# Stepwise design of a nanobody against a DUF771 protein

The target was a DUF771 domain-containing protein from *Limosilactobacillus*, possibly a single domain of it.

Target sequence: MQELKVNDHVTVKFDEEVVLVPQAQLEDLVNQSLLGRMWKIQDVAKQLGTSREWVRDQILNNPKFANEIGKLKVQGVVVKGPGRTSPWRFKATEFAKWLDQNMTRFNWDSTK

Starting nanobody, numbered sequentially along the chain: EVQLVESGGGLVQAGGSLRLSCVASGIDFSSSLLAWYRQPPGNERDWVATIFRTMTFYADSVKGRFTVSRDNAKNTLYLQMNSLEPEDTATYYCWDYFNNIWGQGTLVTVSS

All structures and effects on binding described here were computed, not measured.

## Step 1. F98R + N99Y + N100R + I101N

Under F98R + N99Y + N100R + I101N, predicted affinity fell sharply, so the starting nanobody remained the working design. These CDR3 positions had touched target N61 and the loop from K80 to R84. The variant could not be placed reliably on the target. Bringing arginines toward target K73, K80 and R84 may have caused repulsion, although no replacement was tested alone.

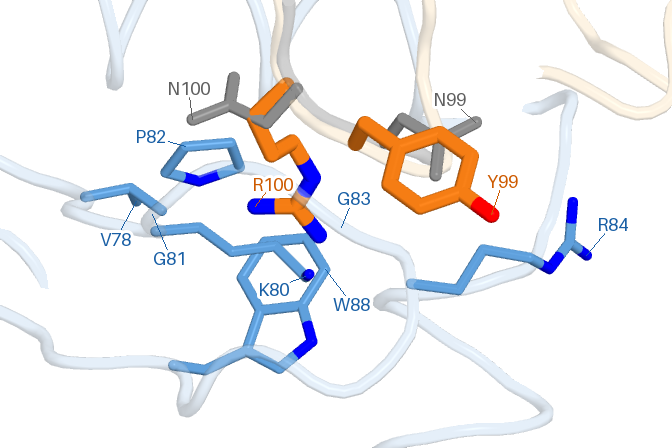
Binder N100R and N99Y are laid onto the earlier pose near target K80 to R84, with old side chains in gray, new ones in orange and target residues in blue. These views use one predicted model apiece and draw its polar contacts as dashes; a bond that most other predictions lack is treated as absent in the text.

## Step 2. F52Y

The predicted change in binding for F52Y was negligible, and the replacement was not kept. In CDR2, both phenylalanine and tyrosine rested against target P63. Aromatic faces suit proline rings, and the added hydroxyl found no partner on the target.

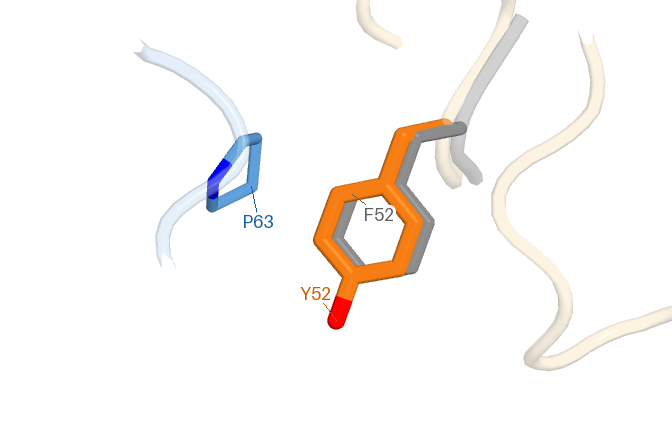
Binder F52Y is shown beside target P63.

## Step 3. T50V + Y97V + F98L + N99L

Against the target, the T50V + Y97V + F98L + N99L form was predicted to perform far worse than the working design and was discarded. Binder T50 had hydrogen-bonded to target N67, and binder Y97 to the backbone of target L60. Valine has no hydroxyl to offer at either site, and the aromatic rings at 97 and 98 were also gone. No dependable pose remained to distinguish these losses.

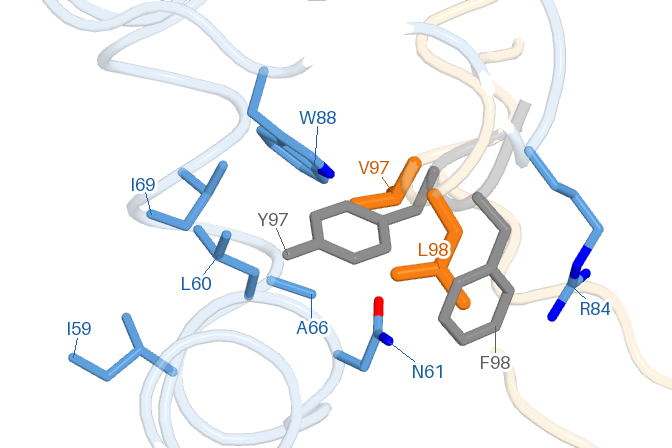
Binder Y97V and F98L are laid onto the earlier pose near target L60, N61, A66, I69 and R84.

## Step 4. L33F

Had L33F been adopted, the target would have been held far more weakly, by prediction. Binder L33, in CDR1, had lain against target P63 and A66, whereas the variant had no well-defined pose. The larger ring may not have fitted among the neighbors it had in this design.

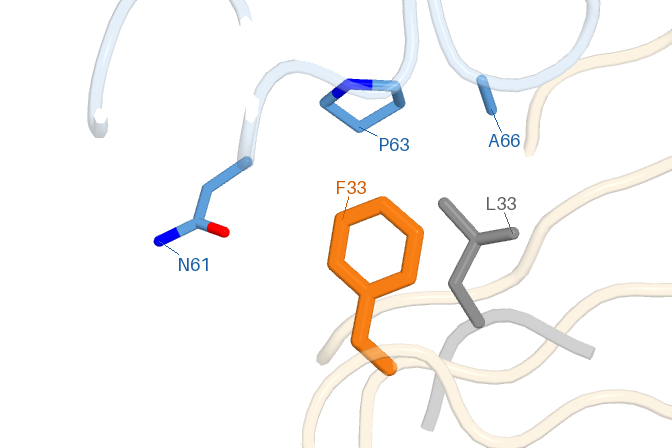
Binder L33F is shown with target N61, P63 and A66.

## Step 5. F52Y + I101L

It appeared that F52Y + I101L left predicted affinity lower, and the pair was dropped. Binder F52 had touched target P63 and binder I101 had touched target P82, but the variant's placement was uncertain. Because F52Y alone had been neutral, the loss pointed to I101L or to the combination. Leucine branches differently from isoleucine and may have altered the shape of CDR3.

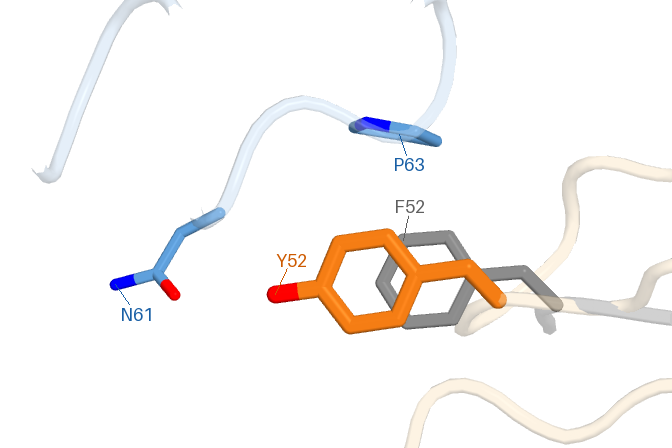
Binder F52Y is shown with target N61 and P63.

## Step 6. F52S + W95Y + Y97L + N100I

Under F52S + W95Y + Y97L + N100I, predicted affinity dropped steeply, and the working design stood. The replacements removed or shrank the binder rings facing target P63, G70 and I69, and changed the residue bonded to the backbone of target K80. With no credible pose, lost aromatic surface was a plausible but unproven cause.

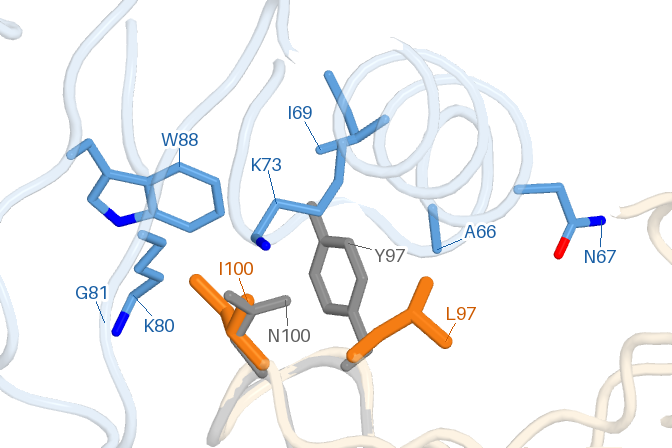
Binder Y97L and N100I are laid onto the earlier pose near target A66, I69, K73 and K80.

## Step 7. S31W + L33F + F57Q + F98Y

The predicted change in binding for S31W + L33F + F57Q + F98Y was a large increase, and this variant became the working design. Binder positions 31 and 57 had made no consistent contact. Now W31 lay against target R84, a favorable pairing of ring and cation, and Q57 reached target P63 and K64. Binder F33 added target N61 and N62 to the contacts leucine had made. Binder Y98 gained a hydrogen bond to target N61 and contact with K80 and G83.

The pose also shifted. Binder Y37 bonded to target N67 in place of W47 and T50, binder T50 met target P63, and binder R45 left target V74. No replacement could be credited alone. L33F had been damaging by itself, so its effect evidently depended on its companions, perhaps through the new pose.

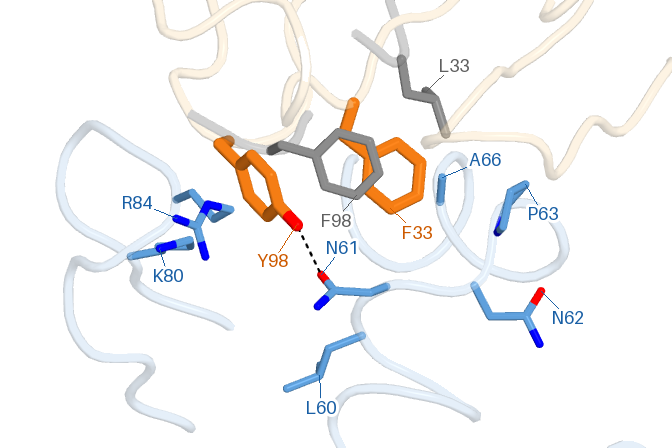
Binder F98Y and L33F are shown with target N61, N62, P63, A66, K80 and R84.

## Step 8. T50P + F52L + Y97F + Y98I

Against the target, the T50P + F52L + Y97F + Y98I form was expected to perform far worse than the working design and was set aside. It lost the tyrosines bonded to target L60 and N61, along with binder F52's ring over target P63. Proline may also have strained the strand entering CDR2. The complex was too uncertain to separate these explanations.

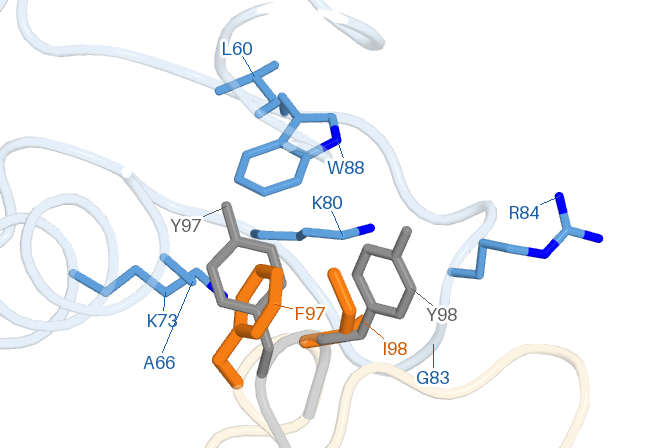
Binder Y97F and Y98I are laid onto the earlier pose near target L60, A66, K80, R84 and W88.

## Step 9. Y98F

Had Y98F been accepted, the modelled hold on the target would have been much weaker. This reversal removed only a hydroxyl, yet left no reliable pose. Binder Y98 had hydrogen-bonded to target N61, so that bond probably helped secure the shifted arrangement. The starting design had accommodated F98, but with different neighbors.

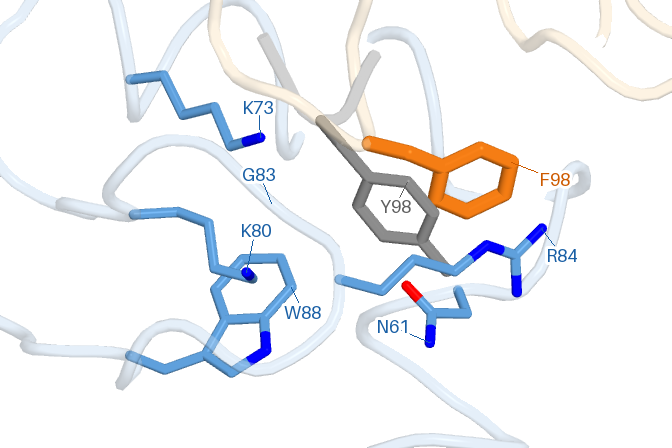
Binder Y98F is shown with target N61, K80, G83 and R84.

## Step 10. F33L + Y97L

It seemed that F33L + Y97L left predicted affinity far lower, and neither was retained. Binder F33 had covered target N61, N62, P63 and A66. Binder Y97 had bonded to the backbone of target L60 and nestled among L60, A66, I69 and W88. Leucine kept the hydrophobic character but probably covered too little surface, and it could supply no side-chain hydrogen bond. The variant's position was unresolved, as was each replacement's share of the loss.

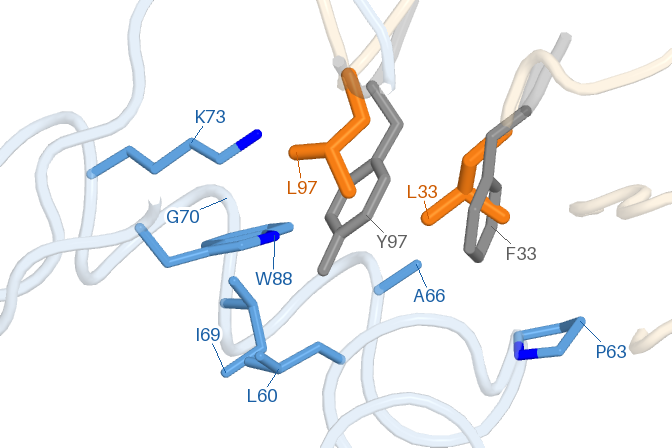
Binder Y97L and F33L are laid onto the earlier pose near target L60, P63, A66, I69 and W88.

## Step 11. Y98K + N99G

Under Y98K + N99G, computed affinity fell sharply, and the working design was unchanged. Binder Y98 had lain against target K80 and R84, while binder N99 had bonded to the backbone of target G83. Lysine may have been repelled by those positive charges, and glycine may have loosened CDR3. No clear pose emerged.

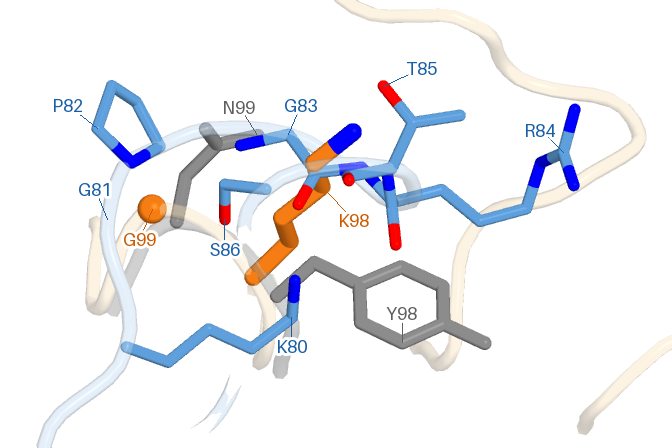
Binder Y98K and N99G are laid onto the earlier pose near target K80, G83 and R84.

## Step 12. Y98Q + N99Y

The predicted change in binding for Y98Q + N99Y was a large decrease, and the pair was rejected. Glutamine could in principle bond to target N61, but it lacked the ring that binder Y98 had presented to target R84. Tyrosine at 99 may also have crowded target G83. The uncertain pose left both possibilities open.

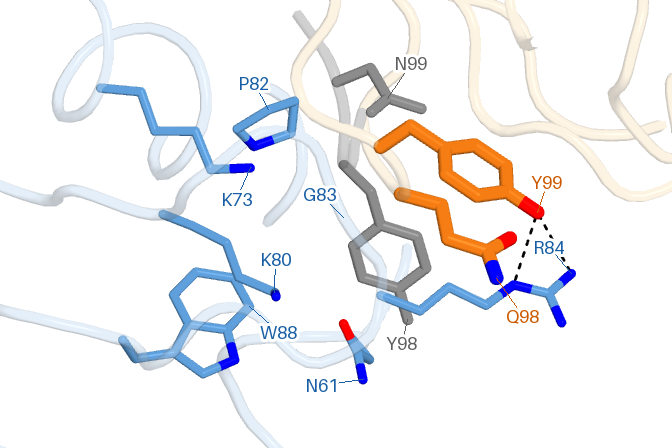
Binder Y98Q and N99Y are shown with target N61, P82, G83 and R84.

## Step 13. N100W

Against the target, the N100W form was predicted to perform better than the working design, and took its place. Binder N100 had lost steady contact in step 7. Tryptophan reached target K73 and K80 and hydrogen-bonded to the K80 backbone. An indole suits such a site, offering a broad face to lysine chains and an NH to a carbonyl.

Nearby, binder Y98 gained a backbone-to-backbone bond with target G83 and eased away from target K80 and N61, though its N61 hydrogen bond survived. Binder Y97 lost a backbone bond to target K73.

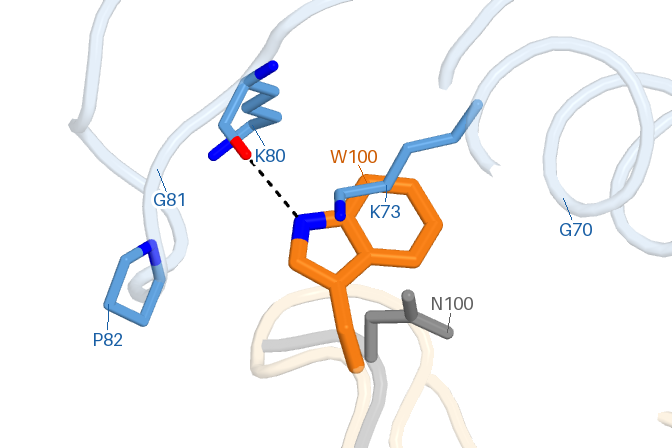
Binder N100W is shown with target K73, K80, G81 and P82.

## Step 14. W95A + Y97N

Had W95A + Y97N been carried forward, the target would have been held far less tightly, according to the prediction. Binder W95 had covered target G70, where the absence of a side chain leaves room for a large ring. Binder Y97 had contacted target A66, I69 and W88. Shrinking both probably left gaps, and no trustworthy pose was found.

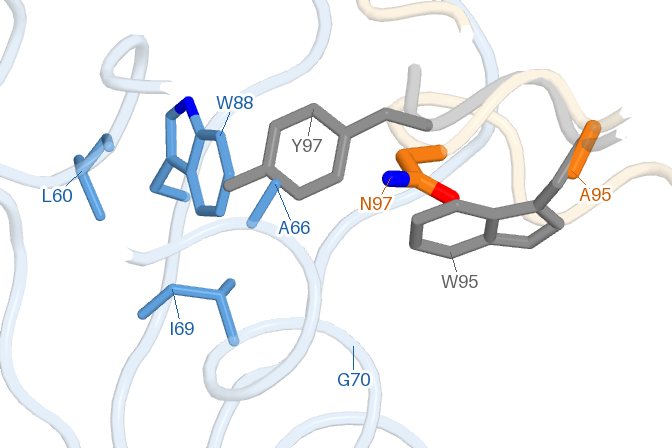
Binder Y97N and W95A are laid onto the earlier pose near target A66, I69, G70 and W88.

## Step 15. T50I + M55L

It appeared that T50I + M55L left predicted affinity higher, and the pair entered the working design. Both CDR2 positions already touched target P63. Binder L55 kept that contact, and I50 extended to target A66. Threonine's bond to target N67 had gone in step 7, so a nonpolar side chain plausibly suited this patch better. The two contributions were not separated.

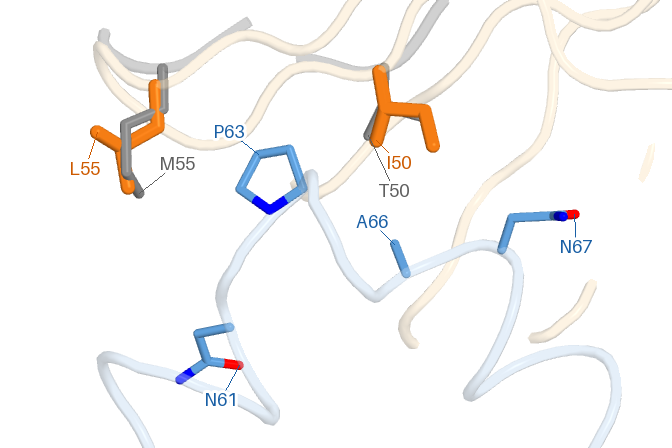
Binder T50I and M55L are shown with target N61, P63, A66 and N67.

## Step 16. W100Y

Under W100Y, predicted affinity fell steeply, so tryptophan stayed. Binder W100 had lain against target K73 and K80 and bonded to the K80 backbone. Tyrosine, with a smaller ring and a differently placed donor, gave no settled pose. Since asparagine had been tolerated earlier, the loss may have reflected poor fit as well as missing contacts.

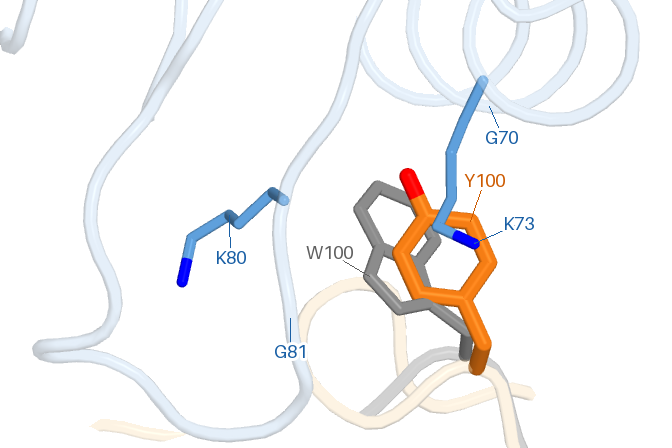
Binder W100Y is laid onto the earlier pose near target G70, K73, K80 and G81.

## Step 17. L55F

The predicted change in binding for L55F was a large decrease, and leucine was retained. Binder methionine and leucine had both touched target P63, but phenylalanine left the complex poorly defined. Its rigid ring may have crowded a site already shared with binder F33, I50 and F52.

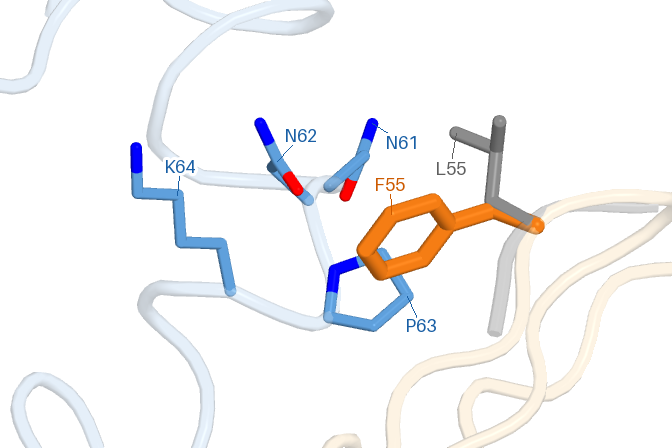
Binder L55F is shown with target N61, N62, P63 and K64.

## What the predictions favored

The best design was that of step 15, carrying S31W + L33F + T50I + M55L + F57Q + F98Y + N100W. It had a confidently modelled interface and was predicted to bind far better than the starting nanobody.

Final sequence: EVQLVESGGGLVQAGGSLRLSCVASGIDFSWSFLAWYRQPPGNERDWVAIIFRTLTQYADSVKGRFTVSRDNAKNTLYLQMNSLEPEDTATYYCWDYYNWIWGQGTLVTVSS

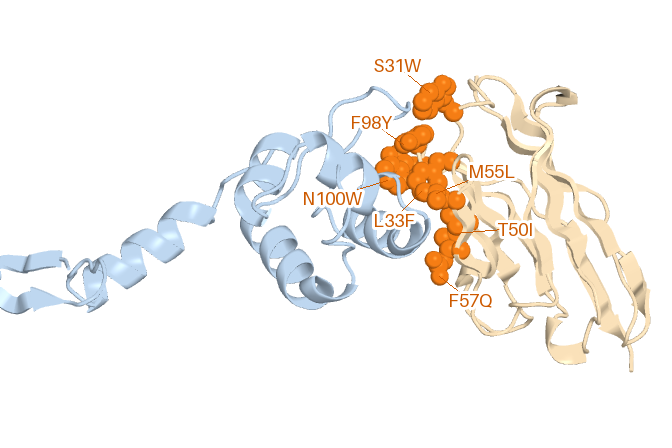
The final complex is shown with the target in pale blue, the binder in pale orange and the side chains that differ from the start as orange spheres.

Around target P63 and A66, the predictions favored closely fitted nonpolar side chains: rings at binder 33 and 52, and aliphatic groups at 50 and 55, with Q57 alongside. F33 was favored only in company with the other step 7 replacements.

Toward target L60, N61 and I69, they favored tyrosines at binder 97 and 98, each combining a ring with a hydrogen bond. Binder W95 covered target G70, while framework Y37 and W47 met target N67.

At the target's basic residues, they favored tryptophan: binder W31 against R84, and W100 against K73 and K80. Binder Y98, N99 and W100 also bonded to the backbone of that loop.

The changes to avoid were removing the Y98 hydroxyl, putting tyrosine at 100 and putting phenylalanine at 55. Shrinking the rings at 95 and 97 or adding positive charge to CDR3 was also disfavored, although that evidence came only from combined replacements.